The target is a Caudovirales tail fibre assembly protein from Enterobacterales.

Target sequence: MNDYFYSATTNGFYHISMKSIYEDSDNGWPEDAVPVSNELYQALLEGQSKNKIIKANKNGMPVLGDRPAPTEEQNLSMAQSKKSMLLEQATGKIIPLQDAVDLNMATQVEETTLLMWKKYRVMLTRLDVSKATDIAWPQCPE

Starting minibinder, 75 residues: SKKMETVLEAMKVFLEGLEKIIPVEEVEKKLIEIFKDAEISAIKQFQKYVSDNYPGNDYAPSIINFAEAFIKKKE

Modelled complex:
């Protein structure tokens, strides 16, 4: 009995232990799901670890293929998303520390931590990600 | 109820902490842990976040499909 299944339509893998969750949903277990031996699945995982992708062959079976190089647009989008995420994280750290300072409740450690996060946020804000490669990401204070 | 920010943070930590490719059932088990107490709206926002920010991630198809099934089961 096979534990792993592949759907060419979704390009996704499904484990048999979760079949009941999928079958209770409107989308269901994929109609085109094909069994994948444990040996084949391990070989596919090993390929993904070496930067290969999974794609379907003509028979709907999973095979390894070469990973396309990211386009300049994809690299830019990913860099912009990372910058936005790190800015949000920094702001989330700063707000409670700033509140403590504003209320004269901050410890000396909290004041020092606030300064570190504010400096980090300034460096992130000024970071130019328009060339999406070789970006000098500032070191996160934590 | 678990807020969207908490669901996103847990999944960001999980995705960004991976050093190697893991079997799909490990991802599914982690998603169950994160989603079980989460509001449906938070899970839907997480699906969109993965689609928008990780389009080339090897786990993205599985995460999106499992999240869709999980949302339906919670309804």

The site combines the target's strand residues Y4, F13, Y14 and H15 with helical surfaces around M18, I21 and Y22, from Y41 to S49, and around S81. A target loop adds R67. All structures and binding outcomes here come from computation, and none has been measured. Each variant is made from the best design so far, called the parent, and compared with it.

## Variant 1: D58A

Binder D58, in helix 4, rests against target Q48 and forms a salt bridge with R67. For predicted binding, is D58A an upgrade or a downgrade?

Result: An upgrade, and this variant becomes the parent. A58 packs against target F13 and I54, and its backbone hydrogen bonds to Q48. A small nonpolar group probably suits this hydrophobic spot well enough to outweigh the lost salt bridge.

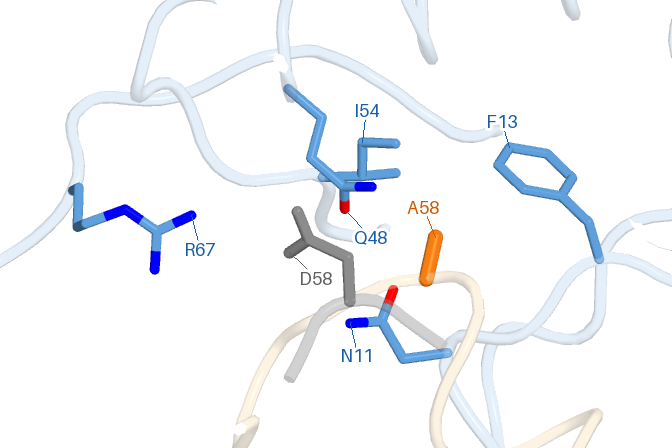
D58A, with the old side chain in gray, the new one in orange, and target N11, F13, Q48, I54 and R67 in blue. Here and below, any dashes link polar atoms that lie close in one sampled model; only those that persist from model to model count as bonds in the text.

## Variant 2: S62H + F66D

In binder helix 4, S62 touches target Y14 and hydrogen bonds with Y22 and the backbone of F13. Binder F66 lies against target M18, I21 and Y22. Does S62H + F66D leave binding unchanged?

Result: No, predicted binding falls sharply, and the parent stays. The binder can no longer be placed reliably on the target. A charge on the hydrophobic patch or crowding by histidine could be responsible, but the pair does not separate them.

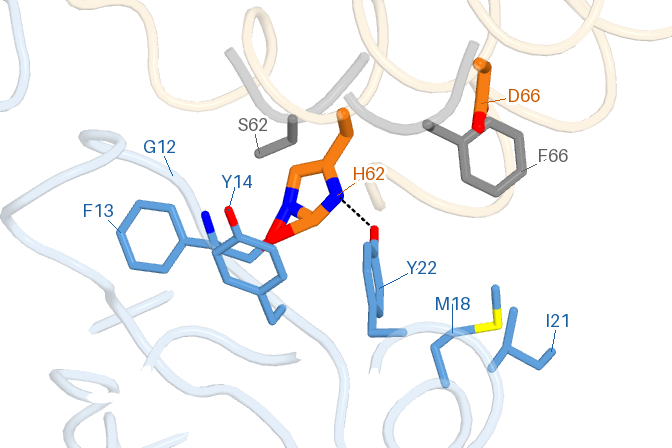
S62H + F66D with target F13, Y14, M18, I21 and Y22.

## Variant 3: F66W

F66W alone enlarges the binder ring that covers target M18, I21 and Y22. Is its effect on modelled affinity enhancing, neutral or detrimental?

Result: Strongly detrimental, so F66 is retained. No dependable bound arrangement emerges. Hydrophobic character alone seems insufficient here, and tryptophan may be too bulky for the space.

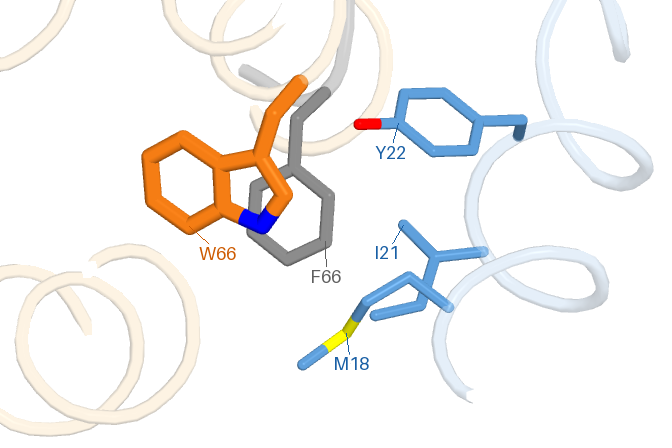
F66W with target M18, I21 and Y22.

## Variant 4: L15Q

L15, in binder helix 1, has no consistent contact with the target. How does L15Q change affinity?

Result: It is predicted to raise it, and L15Q is carried forward. Q15 makes no lasting contact either, so direct interactions do not explain the gain. Elsewhere, binder M11 replaces L8 against target M85, and binder I32 meets target M18, which may reflect a small shift in how the helices sit.

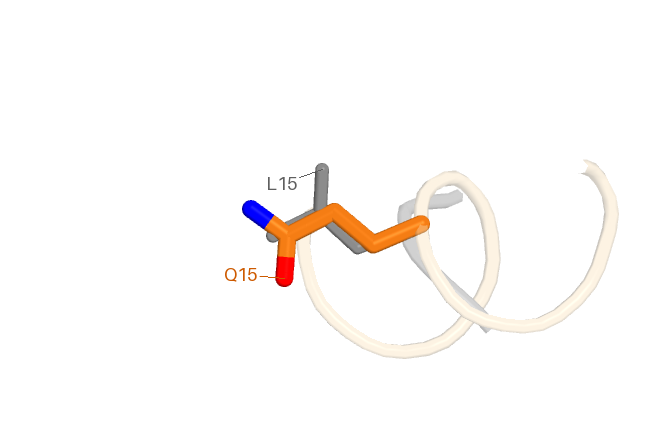
L15Q, with no target residue near enough to be drawn.

## Variant 5: I21L

The binder's own I21 sits in a loop and touches target L45 and S49. Would I21L strengthen the binder's grip?

Result: No, predicted binding stays roughly where it was, and the parent is kept. Leucine still meets target L45 and trades S49 for E46. These similarly sized nonpolar side chains appear to do the same job.

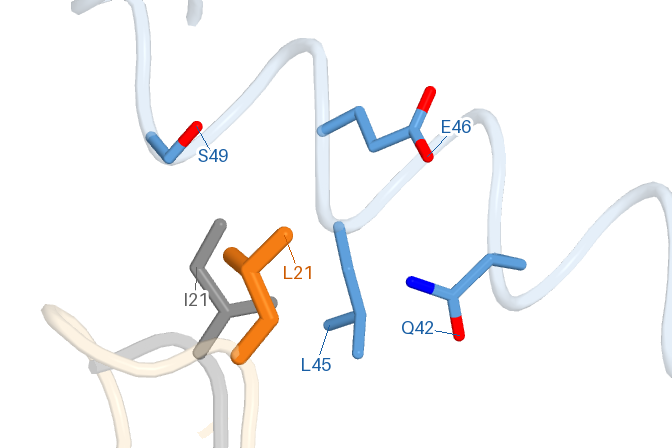
I21L with target Q42, L45, E46 and S49.

## Variant 6: F70V

F70, in binder helix 4, leans on target I21. For predicted binding, is F70V an upgrade or a downgrade?

Result: A large downgrade, so F70 stays. Valine has no persistent target contact, and backbone hydrogen bonds from binder P55 and G56 to target R67 and I54 disappear. Valine is probably too short to reach target I21, and its branched shape may also suit the helix less well.

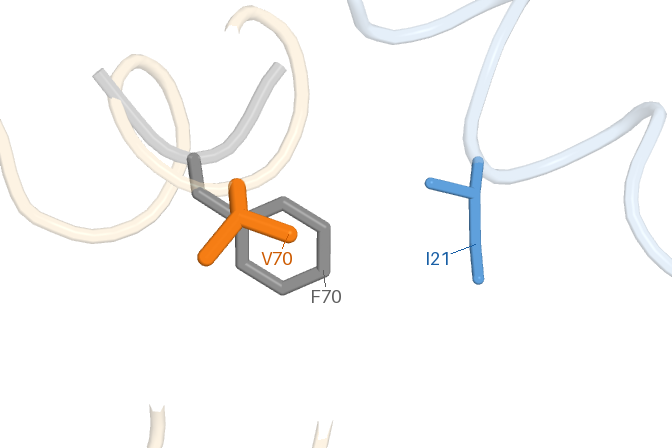
F70V with target I21.

## Variant 7: S1A

S1, at the binder's amino terminus, only grazes target G92. Does S1A leave binding unchanged?

Result: Yes, computed binding is essentially unchanged, and the parent stays. Alanine grazes the same residue, suggesting that the serine hydroxyl contributes little at this edge of the interface.

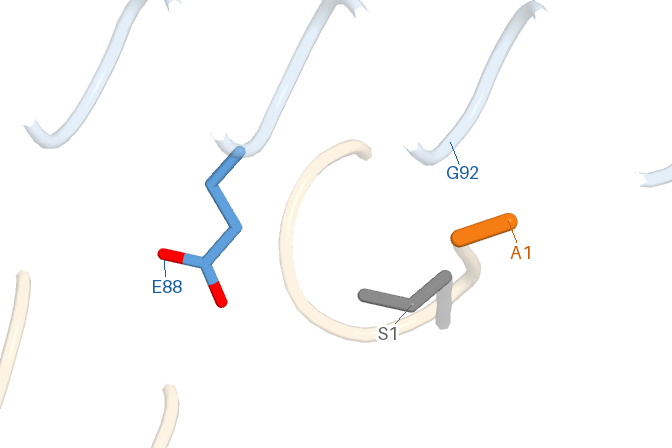
S1A with target E88 and G92.

## Variant 8: E25Q

E25, in binder helix 2, hydrogen bonds to target Y4 and lies against Y4, H15 and M18. Is the effect of E25Q on predicted affinity enhancing, neutral or detrimental?

Result: Neutral, and E25 is retained. Glutamine preserves both the hydrogen bond and the packing. Length and a polar tip seem to matter more here than negative charge.

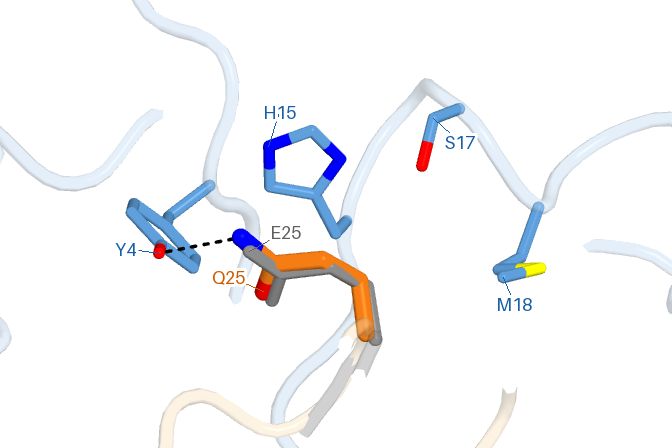
E25Q with target Y4, H15, S17 and M18.

## Variant 9: N57D

N57, in the binder loop before helix 4, touches target Q48 and hydrogen bonds to it. How does N57D change affinity?

Result: It lowers the expected affinity and is set aside. Aspartate still touches target Q48 and gains a salt bridge with R67, but the hydrogen bond to Q48 goes, as do backbone bonds from binder P55 and G56 to the target. The new charge pair apparently does not repay the disturbance to the loop.

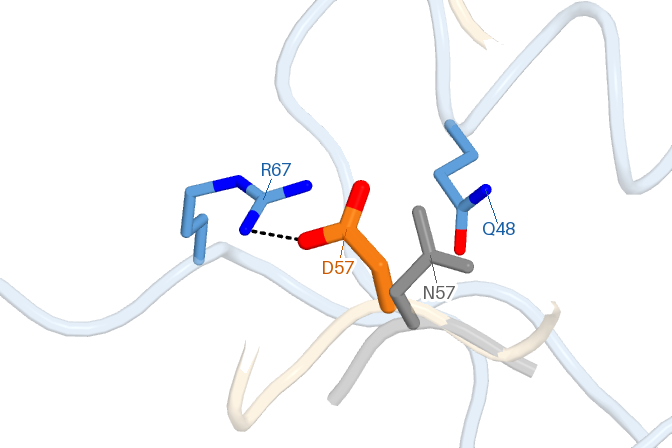
N57D with target Q48 and R67.

## Variant 10: V24D

V24, in binder helix 2, hydrogen bonds through its backbone to target Y41. Would V24D strengthen the binder's grip?

Result: No, the predicted grip is far weaker, and the parent stays. The complex has no reliable geometry from which to read contacts. In the starting design this valine packed against target Y4, F13 and Y41, so a likely cause is the cost of stripping water from a charge among aromatic rings.

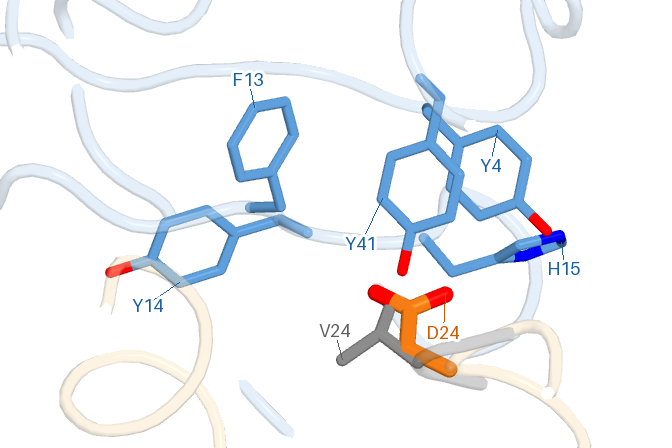
V24D with target Y4, F13, Y14, H15 and Y41.

## Variant 11: N53M

N53, in binder helix 3, makes only glancing contact with target M78. For predicted binding, is N53M an upgrade or a downgrade?

Result: An upgrade, and N53M joins the parent. Methionine lies along target S81, K82 and M85, while binder Y49 gains packing on S81 and S84 and a hydrogen bond to S84. A flexible nonpolar chain probably seats helix 3 better against this target helix, even though binder N57 loses its hold on target Q48.

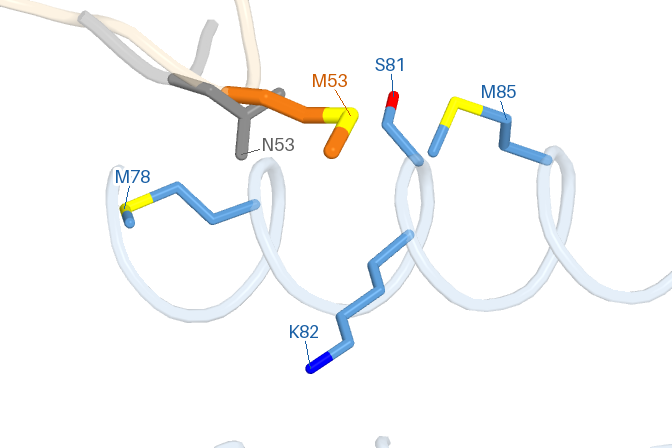
N53M with target M78, S81, K82 and M85.

## Variant 12: F66I

Binder F66 still covers target M18, I21 and Y22 in the current parent. Does F66I leave binding unchanged?

Result: Yes, modelled binding is about the same, and the parent keeps F66. Isoleucine holds on to target I21 and Y22 but loses M18. Taken with the tryptophan and aspartate variants, this suggests that the position needs a hydrophobic side chain of moderate size, which need not be aromatic.

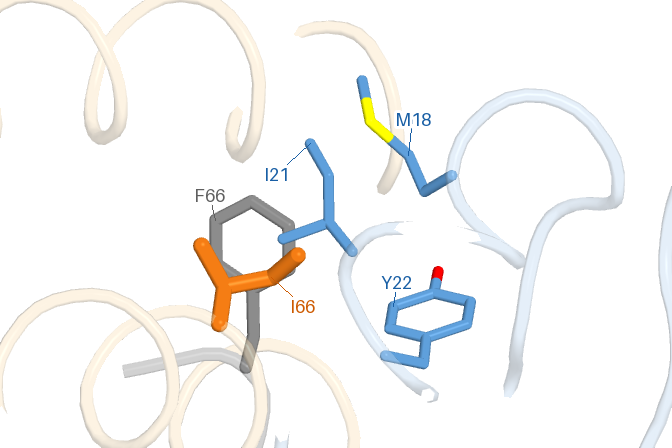
F66I with target M18, I21 and Y22.

## Variant 13: I21Y + M53Y

Binder loop residue I21 touches target L45 and S49, while M53 in helix 3 meets target S81, K82 and M85. Is the effect of I21Y + M53Y on predicted affinity enhancing, neutral or detrimental?

Result: Strongly detrimental, and neither substitution is kept. Binder Y21 hydrogen bonds to target S49 but leaves L45. Binder Y53 hydrogen bonds to the backbone of target K82 and keeps M85 but leaves S81. The bulky rings may spoil the fit despite the added bonds, though the loss cannot be assigned to either one.

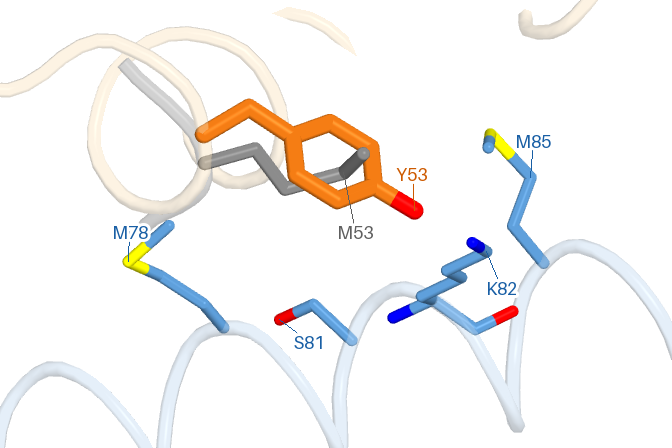
M53Y with target M78, S81, K82 and M85.

## Variant 14: G56D

G56, in the binder loop before helix 4, brushes target N11, Q48 and I53. How does G56D change affinity?

Result: It is predicted to leave it about unchanged, so G56 stays. Aspartate only skims target Q48, I53, R67 and P68, with no salt bridge. It probably remains exposed to water, adding and costing little.

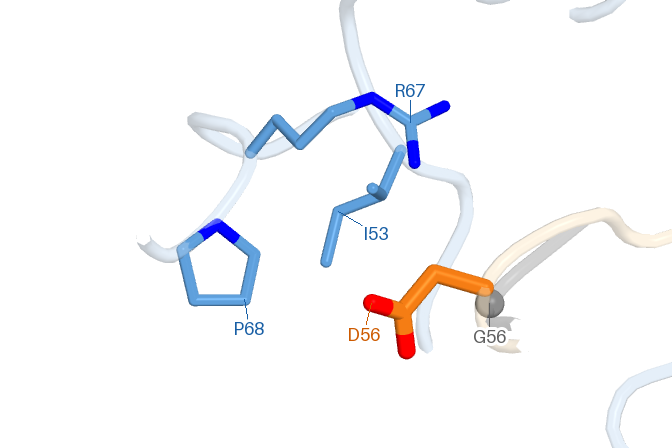
G56D with target I53, R67 and P68.

## Variant 15: Y49L

Y49, in binder helix 3, packs against target S81, S84 and M85 and hydrogen bonds to S84. Would Y49L strengthen the binder's grip?

Result: No, it weakens the modelled grip, and Y49 is retained. Leucine still reaches target S81 and M85 but loses S84 entirely. Tyrosine's reach and hydroxyl probably supply what a shorter, purely nonpolar chain cannot.

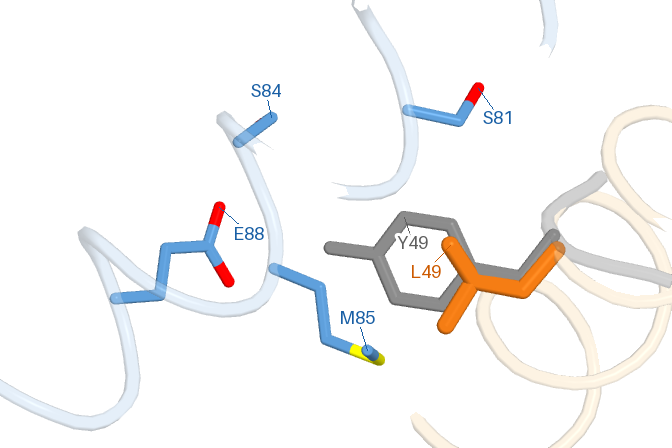
Y49L with target S81, S84, M85 and E88.

## Variant 16: P61N + A69V

In binder helix 4, P61 touches target T10, and A69 touches target I21, D24 and S25. For predicted binding, is P61N + A69V an upgrade or a downgrade?

Result: An upgrade, and both substitutions enter the parent. N61 hydrogen bonds to the backbone of target N11, and V69 packs against target I21, Y22 and S25, while binder E28 loses contact with Y22. The new polar bond, fuller hydrophobic packing, or both could account for the gain, since neither substitution is tested alone.

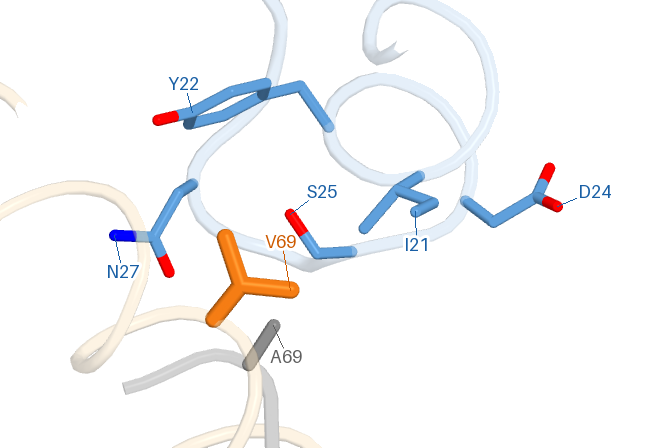
A69V with target I21, Y22, D24, S25 and N27.

## Variant 17: Y49I

In this parent, binder Y49 retains its packing against target S81, S84 and M85 and its hydrogen bond to S84. Does Y49I leave binding unchanged?

Result: No, predicted binding goes down, and the parent stays. Isoleucine scarcely reaches target S81 and M85, and binder M53 also loses S81. As with leucine, the likely problem is a shorter side chain that cannot bond to S84.

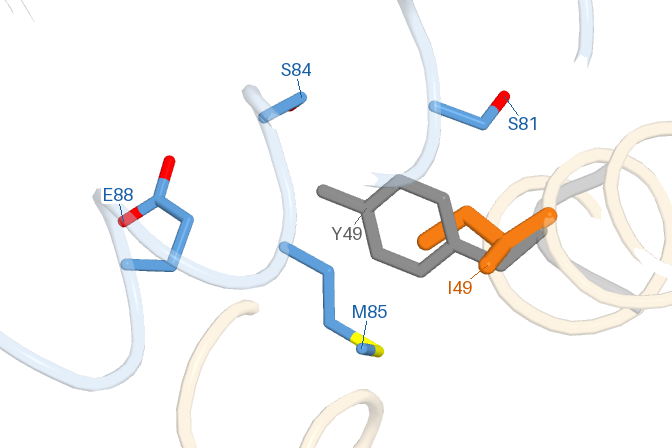
Y49I with target S81, S84, M85 and E88.

## The best design

Variant 16 is the best overall, carrying L15Q + N53M + D58A + P61N + A69V. Its interface is modelled with confidence, and its predicted binding is far better than that of the starting design.

Final sequence: SKKMETVLEAMKVFQEGLEKIIPVEEVEKKLIEIFKDAEISAIKQFQKYVSDMYPGNAYANSIINFAEVFIKKKE

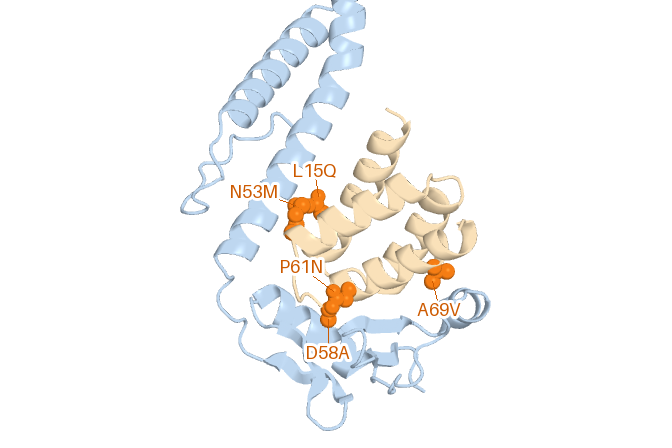
The whole final complex, with the target in pale blue, the binder in pale orange, and side chains that differ from the start as orange spheres.

## What this target wants from a binder

The predictions favor well-fitted hydrophobic cover for target M18, I21 and Y22. On the binder, that means phenylalanine or isoleucine at 66 and phenylalanine at 70. Valine at 69 joins this patch and is favored together with asparagine at 61, which bonds to the target's strand backbone.

Along target S81 to M85, they favor methionine at binder position 53 and tyrosine at 49, which both packs and hydrogen bonds. Elsewhere on the binder, they favor alanine at 58 against target F13 and I54, isoleucine or leucine at 21 against L45, valine at 24 near Y41, glutamate or glutamine at 25 to bond with Y4, and asparagine at 57 beside Q48. Glutamine is preferred to leucine at 15 without a direct contact to explain it, while positions 1 and 56 tolerate the substitutions tried.

The predictions argue against aspartate at binder positions 24, 57 and 58, even where it offers a salt bridge. They also disfavor tryptophan at 66, valine at 70, leucine or isoleucine at 49, and the pairs S62H + F66D and I21Y + M53Y.